# Nanobody mutations at the interface with a YHS domain protein

Target, a YHS domain protein from Pseudomonadota: MARRFFISLLLFLFTGQNYAGGYFNSNARGVAIGGYDPVVYFVLKMAAQGTDAHQTDWQGVTWYFSNEKHKNMFVSDPEGFAPKFGGWCAMAMTGGQVAEVDFDNGWTVDATGLYFNINKDVRLRWLRGYNRNVRKGNESWPDTRRAIEQGSATIHRRTQMPDYYND

Starting nanobody (VHH): QVQLVESGGGLVQAGGSLRLSCAASGSIIENAPMGWYRQAPGKQRELVAAIYTIRYTEYADSVKGRFTLSRDNAKNTVYLQMNSLKPEDTAVYYCNVHNGEDYWGQGTQVTVSS

A model of the two together, with the target as the first chain:
């Protein structure tokens, strides 16, 4: 009797659990934004990978940092340093769509937040209409966030997005 | 294109005060990050104060409690109030604005005499 329950419990545990990343752009292990340091964009104006040696959990996902100072800065203002729109593409968010991003070349910061776009060209297009695009993204975000959390959002992959984000 | 206008540097006696200002104009992102850096002869440029988020301003340890960074968003201008100045504060002070790219001012000299 006890052996049967033990075997059933073990099988259930091995088959049932994935990380619940909520609405953040995260991998299967629940690491946000590809393990990139969210603070380094603000401080050094560059992209850099964080490490698991410097990490914290926030909003159901794990955040990596380049150093302990960046971790402590994040902990003091996680809403300010965490990427807007869950780390999903800001241009796609103007239409309530969820798309992958380029953490190296698609980032923009201001005092209101960190924004990502799917690539450099989309970022430049997004910047040309910055105020309108931020407003439209903010308008779409609550419903889109809920769709991501419920697993009903279609996530557009970078390889599926046309390079024709031009004129 | 972003244009920066810096002012407020000069010569001051130790214990005195200066107020630096940096106004950014042109095609600028609303709330573009702004801050101040300094470079003394023979030293690397170092952070003095920078606004990263609306709730987080970083100060160098050497200036905490003496310097205050503030921002006038309507004018895209940051101010650095420098009190209790020391000879070690002598440097060229550079304004930085990040507007998709980094823009730097030409720098303004601050000289603190003993």
């Amino acid at each position: 009797m006890a052996r049967r329950f033990f075997i059933s419990l073990l099988l259930f545990l091995f088959t049932g659990q994935n990380y619940a990343g909520g609405y953040f752009n995260s991998n299967a292990r629940g690491v946000a934004i590809g393990g990139y340091d969210p603070v380094v964009y603000f401080v050094l104006k560059m992209a850099a990978q964080g490490t698991d040696a410097h990490q914290t959990d926030w909003q159901g996902v794990t955040w990596y940092f380049s150093n302990e100072k960046h971790k402590n800065m994040f902990v003091s203002d996680p809403e300010g340093f965490a990427p807007k729109f869950g780390g999903w593409c800001a241009m796609a968010m103007t239409g309530g769509q969820v798309a992958e991003v380029d953490f190296d070349n698609g980032w923009t910061v201001d005092a209101t937040g960190l924004y990502f776009n799917i690539n450099k060209d989309v970022r430049l297009r997004w910047l040309r209409g910055y105020n309108r695009n931020v407003r439209k993204g903010n308008e779409s975000w609550p419903d889109t966030r809920r769709a991501i959390e419920q697993g009903s959002a279609t996530i557009h992959r970078r390889t599926q997005m046309p390079d024709y984000y031009n004129d | 294109q972003v244009q920066l206008v810096e002012s407020g540097g000069g010569l001051v006696q130790a214990g005195g005060s200066l107020r630096l200002s940096c106004a950014a104009s042109g095609s600028i992102i609303e709330n573009a990050p702004m801050g101040w850096y300094r470079q003394a002869p023979g030293k690397q440029r170092e952070l003095v104060a920078a606004i990263y988020t609306i709730r987080y301003t970083e100060y160098a340890d050497s200036v905490k409690g003496r310097f205050t960074l503030s921002r006038d968003n309507a004018k895209n201008t940051v101010y650095l109030q420098m009190n209790s100045l020391k000879p070690e504060d002598t440097a060229v002070y550079y304004c930085n604005v990040h507007n998709g790219e980094d823009y730097w001012g030409q720098g303004t000299q601050v000289t603190v005499s003993s």

All structures were computed, and each effect on binding was judged from the modelled interface rather than measured. Residues are numbered sequentially along each chain, without an antibody numbering scheme.

The site comprised a hydrophobic helical patch on the target (Phe42, Val43, Met73 and Phe81), bordered by Lys45, Lys69 and Asp77, and a neighbouring strand and loop running from Trp107 to Thr112. In the starting model, the binder's CDR2 covered the helical patch, CDR1 lay against the strand and loop, and CDR3 reached target Lys45 and Trp107.

## Step 1

Three binder mutations were combined: Glu30 to Tyr, Tyr52 to Gly and Arg55 to Tyr. Glu30 in CDR1 had only grazed the target. In CDR2, Tyr52 had rested against target Phe42, Val43, Met73 and Phe81, and Arg55 had formed a salt bridge with target Asp77.

The combination was predicted to worsen binding greatly, and the starting design remained the running best. No reliable binding geometry emerged. Losing the aromatic ring, the salt bridge or both could explain this.

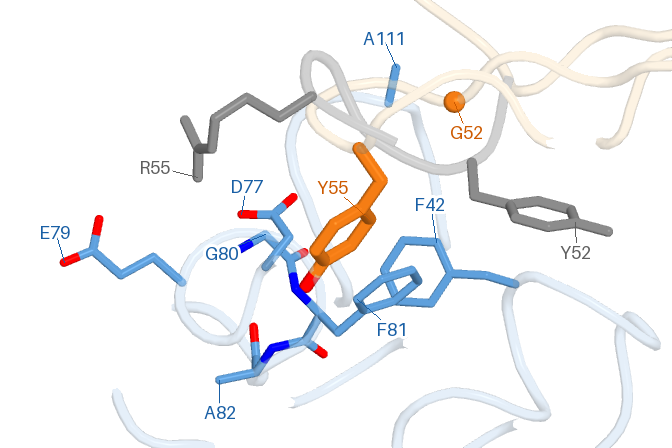
Arg55 to Tyr and Tyr52 to Gly overlaid on the earlier pose, with old side chains gray, new ones orange and target residues, including Phe42, Asp77 and Phe81, blue. Only one of the repeated predictions is pictured each time, with dashes for its possible hydrogen bonds; some don't hold up in repeat predictions, and the text doesn't count them.

## Step 2

Binder Tyr56, which lay against target Met73 and Phe81 from CDR2, was changed to Met.

This appeared to leave predicted affinity about where it was, and the mutation was not retained. Met56 touched the same two residues, although binder Ile54 lost its packing against target Ala111. A flexible hydrophobic side chain could apparently stand in for the ring.

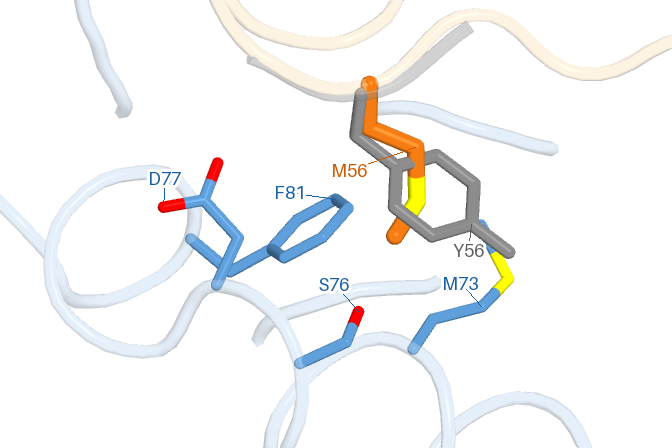
Tyr56 to Met beside target Met73, Ser76, Asp77 and Phe81.

## Step 3

The binder received Tyr52 to Thr, Ile54 to Glu and Asp102 to Ser. Tyr52 had covered the helical patch, Ile54 had met target Ala111 through packing and a backbone hydrogen bond, and Asp102 had brushed target Lys45.

This form was predicted to perform far worse than the running best and could not be placed with confidence. Shrinking one hydrophobic CDR2 side chain and charging another probably stripped away nonpolar contact.

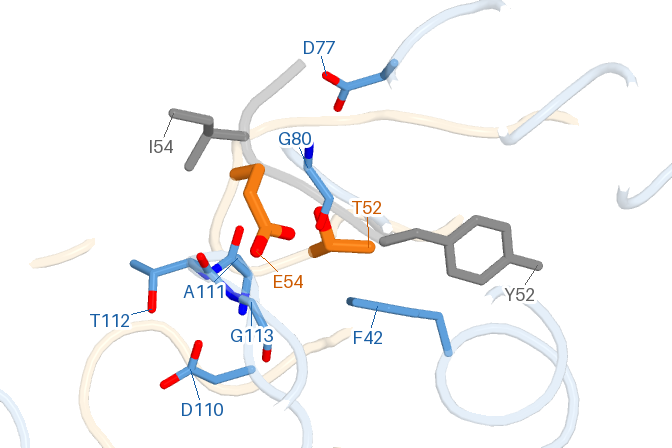
Tyr52 to Thr and Ile54 to Glu overlaid on the earlier pose, near target Phe42, Asp110 and Ala111.

## Step 4

Binder Pro33 to Val was combined with Tyr56 to Glu and Asp102 to Glu. Pro33 in CDR1 had contacted target Val109 and Asp110, Tyr56 had contacted target Met73 and Phe81, and Asp102 had been peripheral.

The variant showed sharply reduced computed binding, with no dependable pose. A carboxylate facing the hydrophobic patch from position 56 was a plausible cause, although it was not tested alone.

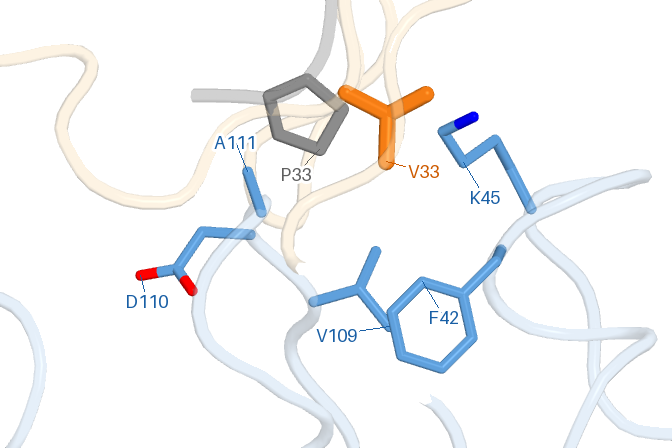
Pro33 to Val overlaid on the earlier pose, near target Phe42, Val109 and Asp110.

## Step 5

In the binder's CDR3, His98 was changed to Tyr. The histidine had rested against target Lys45 and Trp107.

The mutation was predicted to improve binding and was carried forward. Tyr98 kept both contacts and also reached target Val109. Elsewhere, binder Glu30 settled against target Tyr130, while the backbone of binder Gly100 lost its hydrogen bond to target Arg123. The larger ring probably covered the strand's nonpolar surface more fully.

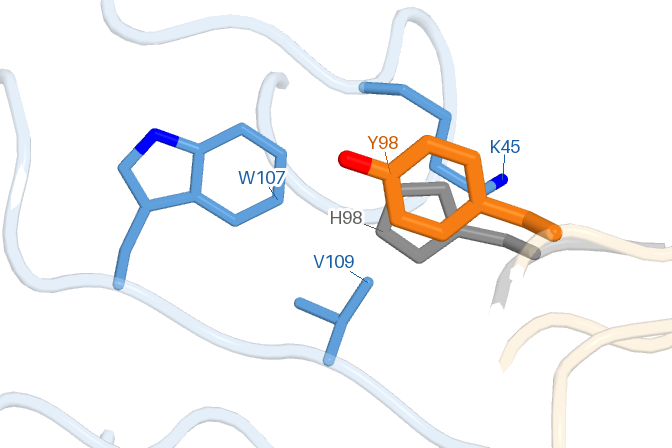
His98 to Tyr beside target Lys45, Trp107 and Val109.

## Step 6

The binder mutations were Ile29 to Val, Ile51 to Leu and Thr53 to Gln. Ile29 had contacted target Tyr130, and Ile51 had skimmed target Ala111. Thr53 had sat against target Phe42, Gly80 and Phe81 while hydrogen bonding to Asp77.

These changes left predicted affinity far lower and the pose uncertain. Glutamine may have been too long for the space that threonine occupied, though the other mutations could have contributed.

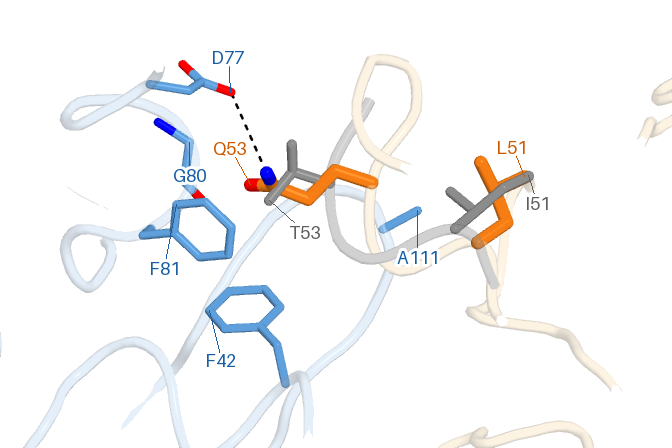
Thr53 to Gln and Ile51 to Leu near target Phe42, Asp77, Phe81 and Ala111.

## Step 7

Binder Ile29 to Tyr, Tyr52 to Asn and Arg55 to His were made together. The original residues had engaged the target's Tyr130, helical patch and Asp77, respectively.

In the calculation, this form performed far worse than the running best and had no well-defined placement. Asparagine offers little hydrophobic surface, and histidine is shorter than arginine and mostly neutral, so both packing and charge pairing may have suffered.

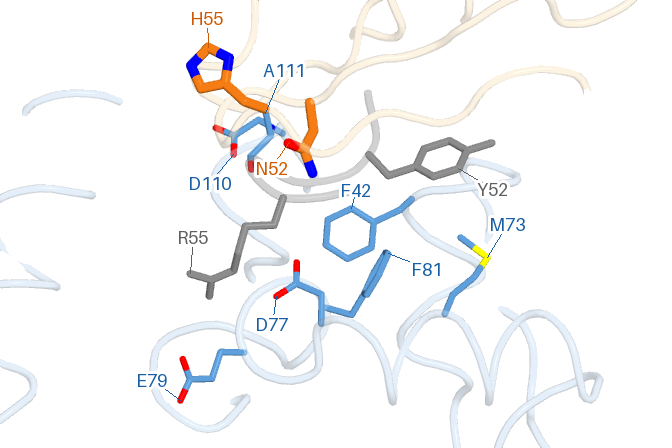
Tyr52 to Asn and Arg55 to His overlaid on the earlier pose, near target Phe42, Met73, Asp77 and Phe81.

## Step 8

Binder Glu58, the CDR2 salt-bridge partner of target Lys69, was changed to Lys.

The variant showed greatly reduced predicted binding, and its contacts could not be assigned reliably. Here a single mutation was responsible, most likely because it replaced an attractive pair with two neighbouring positive charges.

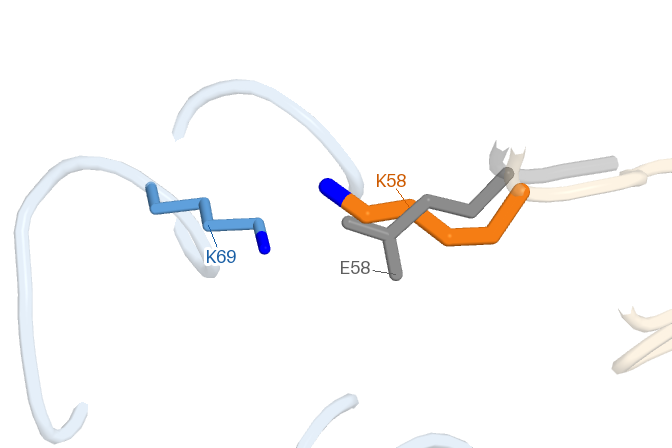
Glu58 to Lys overlaid on the earlier pose, beside target Lys69.

## Step 9

The binder's CDR2 received Tyr52 to Asn, Tyr56 to Leu and Glu58 to Asp. Both tyrosines had contacted target Met73 and Phe81, and Glu58 had paired with target Lys69.

This set was predicted to worsen binding severely and gave no trustworthy pose. Because aspartate preserved the negative charge, removing two rings from the hydrophobic patch seemed the likelier cause.

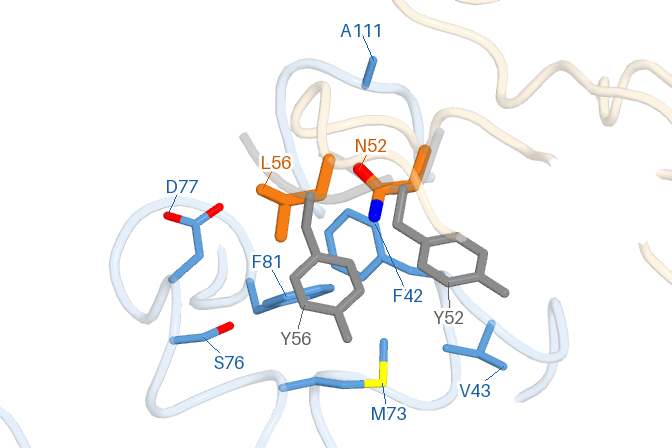
Tyr52 to Asn and Tyr56 to Leu overlaid on the earlier pose, near target Phe42, Val43, Met73 and Phe81.

## Step 10

Binder Ala32 to Glu was paired with Ile51 to Leu. The old residues had made only glancing contact with target Asp110 and Ala111, respectively.

The pair left computed affinity much lower, without a clear binding geometry. Such marginal contacts did not explain the loss. Glu32 may have been repelled by target Asp110, or Leu51, also present in step 6, may have disturbed the base of CDR2.

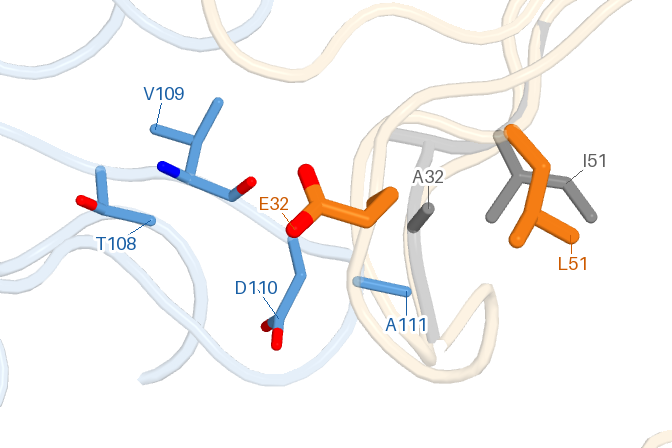
Ala32 to Glu and Ile51 to Leu overlaid on the earlier pose, near target Val109, Asp110 and Ala111.

## Step 11

Binder Thr53 to Ser accompanied Tyr56 to Arg. Both old residues had touched target Phe81, with Thr53 also hydrogen bonding to target Asp77 and Tyr56 covering target Met73.

This form was predicted to perform far worse than the running best, and its placement was unreliable. Serine lacks threonine's methyl group and arginine carries a charge, so either could have weakened the nonpolar packing.

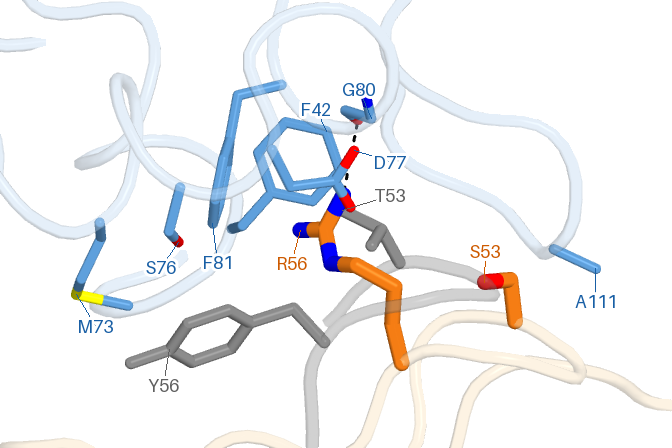
Tyr56 to Arg and Thr53 to Ser near target Phe42, Met73, Asp77 and Phe81.

## Step 12

The binder received Tyr56 to Asp and Tyr98 to Leu. Tyr56 had lain on target Met73 and Phe81, and Tyr98 on target Lys45, Trp107 and Val109.

The variant showed much weaker modelled binding and no settled pose. Burying aspartate against the helical patch would probably be costly, and leucine may have lacked the reach of the ring at position 98.

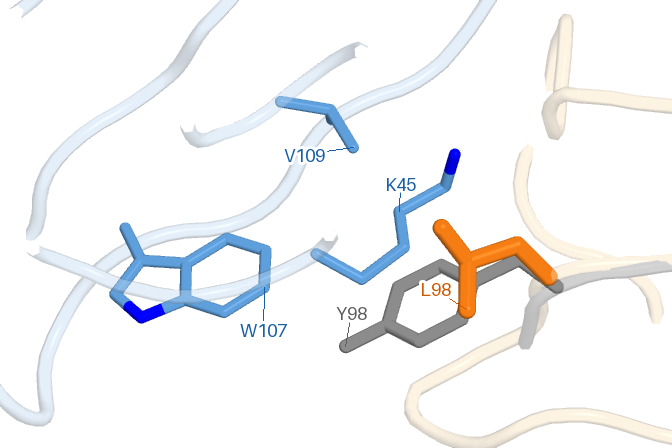
Tyr98 to Leu overlaid on the earlier pose, near target Lys45, Trp107 and Val109.

## Step 13

The same binder residues, facing the helical patch and the strand respectively, were changed differently: Tyr56 to Trp and Tyr98 to Asp.

These mutations were predicted to worsen binding greatly, leaving the contacts unresolved. Although aspartate might have paired with target Lys45, it would cover little of target Trp107 or Val109. The bulk of Trp56 may also have mattered.

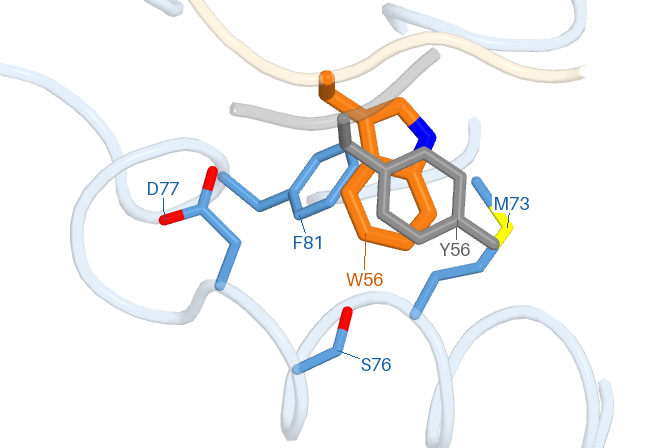
Tyr56 to Trp overlaid on the earlier pose, near target Met73, Ser76 and Phe81.

## Step 14

Binder Pro33 to Ile was combined with Ile54 to Leu. In the running best, Pro33 touched target Lys45, Val109 and Asp110, and Ile54 shared a backbone hydrogen bond with target Ala111.

The pair left predicted affinity higher, and both mutations were carried forward alongside Tyr98. Ile33 kept the proline's contacts and added target Phe42, while Leu54 kept the hydrogen bond and also packed against Ala111. Binder Ile29 and Glu30 no longer rested on target Tyr130. Better hydrophobic filling at the centre probably outweighed that peripheral loss, although neither mutation could be credited alone.

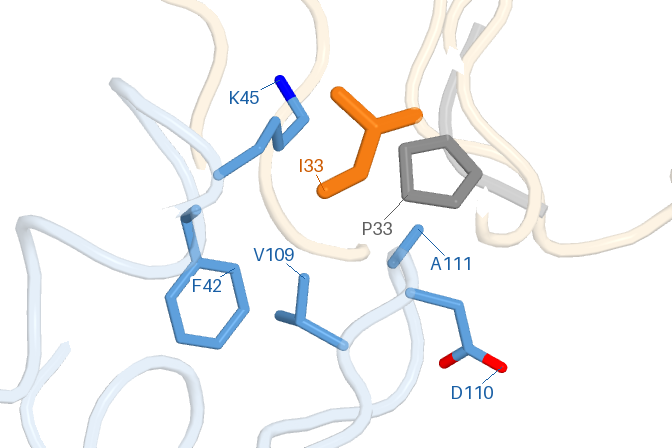
Pro33 to Ile among target Phe42, Lys45, Val109, Asp110 and Ala111.

## Step 15

The binder mutations were Leu54 to Glu and Tyr56 to Trp. Leu54 had lain against target Ala111, and Tyr56 against target Met73, Ser76 and Phe81.

In the model, this form performed far worse than the running best. Glu54 preserved the backbone hydrogen bond to Ala111 but lost the packing, whereas Trp56 kept the tyrosine's partners. This suggested that position 54 needed a nonpolar side chain, without excluding a poor fit of the tryptophan.

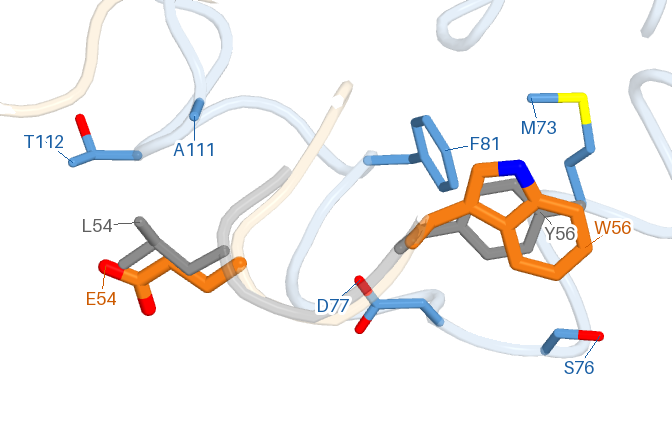
Tyr56 to Trp and Leu54 to Glu near target Met73, Phe81, Ala111 and Thr112.

## Step 16

Binder Tyr56 to Leu was paired with Tyr98 to Arg. Tyr56 had touched target Met73, Ser76 and Phe81, and Tyr98 had touched target Lys45 and Val109.

The variant showed reduced predicted binding and was not retained. Leu56 no longer reached Ser76. Arg98 hydrogen bonded to the backbone of target Tyr41 and Phe42 but lay against the positively charged Lys45, with which binder Ile33 lost contact. Binder Asn96 and Gly100 gained hydrogen bonds to target Lys45 and Arg123, respectively, and binder Leu54 reached target Thr112. Charge repulsion and lost packing may have outweighed these additions.

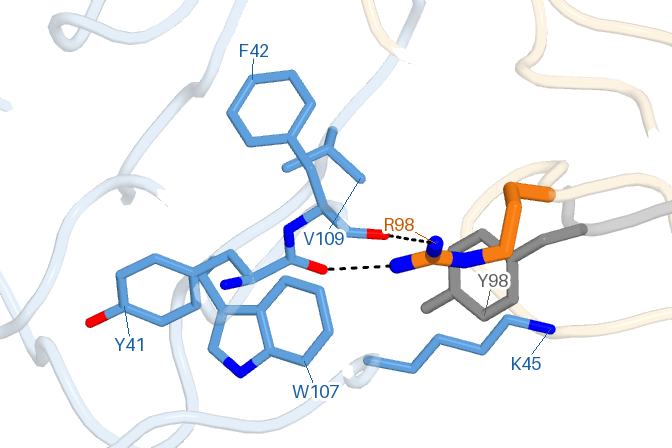
Tyr98 to Arg beside target Tyr41, Phe42, Lys45, Trp107 and Val109.

## Step 17

The binder received Asn31 to Gly, Met34 to Leu and Glu58 to Asp. Asn31 had touched target Asp110 and Thr112 and formed a backbone hydrogen bond with target Ala111. Met34 had made no consistent target contact, and Glu58 had paired with target Lys69.

These changes left predicted affinity higher, and all were kept. Gly31 retained the hydrogen bond without the asparagine's packing, Leu34 made no consistent contact, and Asp58 preserved the salt bridge. Binder Ile33 gained contact with target Ala111, and binder Leu54 with target Thr112. The binder may have settled closer to this loop, but no single mutation was isolated as the cause.

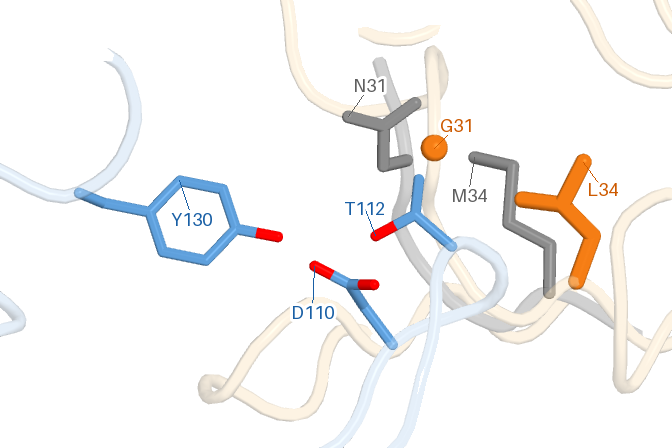
Asn31 to Gly and Met34 to Leu, shown with target Asp110, Thr112 and Tyr130.

## Final design and preferences of the site

The step 17 variant was the overall best and was predicted to bind far better than the starting design, with a confidently modelled interface. It carried Asn31 to Gly, Pro33 to Ile, Met34 to Leu, Ile54 to Leu, Glu58 to Asp and His98 to Tyr.

Final nanobody: QVQLVESGGGLVQAGGSLRLSCAASGSIIEGAILGWYRQAPGKQRELVAAIYTLRYTDYADSVKGRFTLSRDNAKNTVYLQMNSLKPEDTAVYYCNVYNGEDYWGQGTQVTVSS

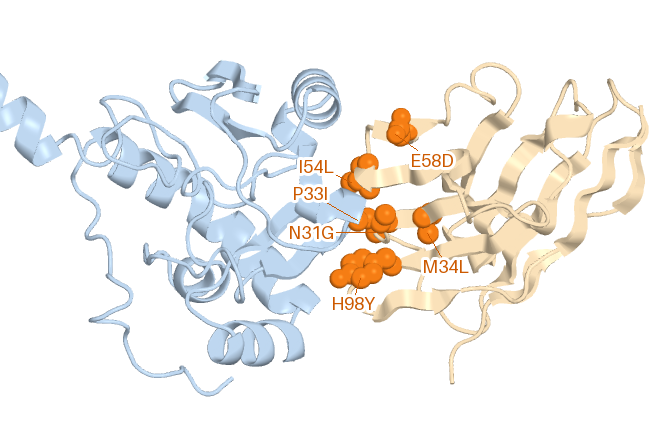
The final complex, with the target pale blue, the binder pale orange and side chains that differ from the start shown as orange spheres.

The predictions favored a binder that covered the target's helical patch with Tyr52 and with Tyr or Met at position 56. Beside these, binder Thr53 and Arg55 engaged target Asp77, and an acidic residue at position 58, either Glu or Asp, paired with target Lys69. Along the strand and loop, they favored aliphatic Ile33 and Leu54, aromatic Tyr98, and backbone hydrogen bonds from binder positions 31 and 54 to target Ala111.

The clearest feature to avoid was a positive charge at binder position 58. The predictions also disfavored small replacements for Tyr52, substitutions at positions 51, 53 and 55, and charged side chains at positions 32, 54, 56 and 98, although these were examined only in combination with other mutations. Overall, they favored close nonpolar packing at the centre of the site and complementary charges at its edge.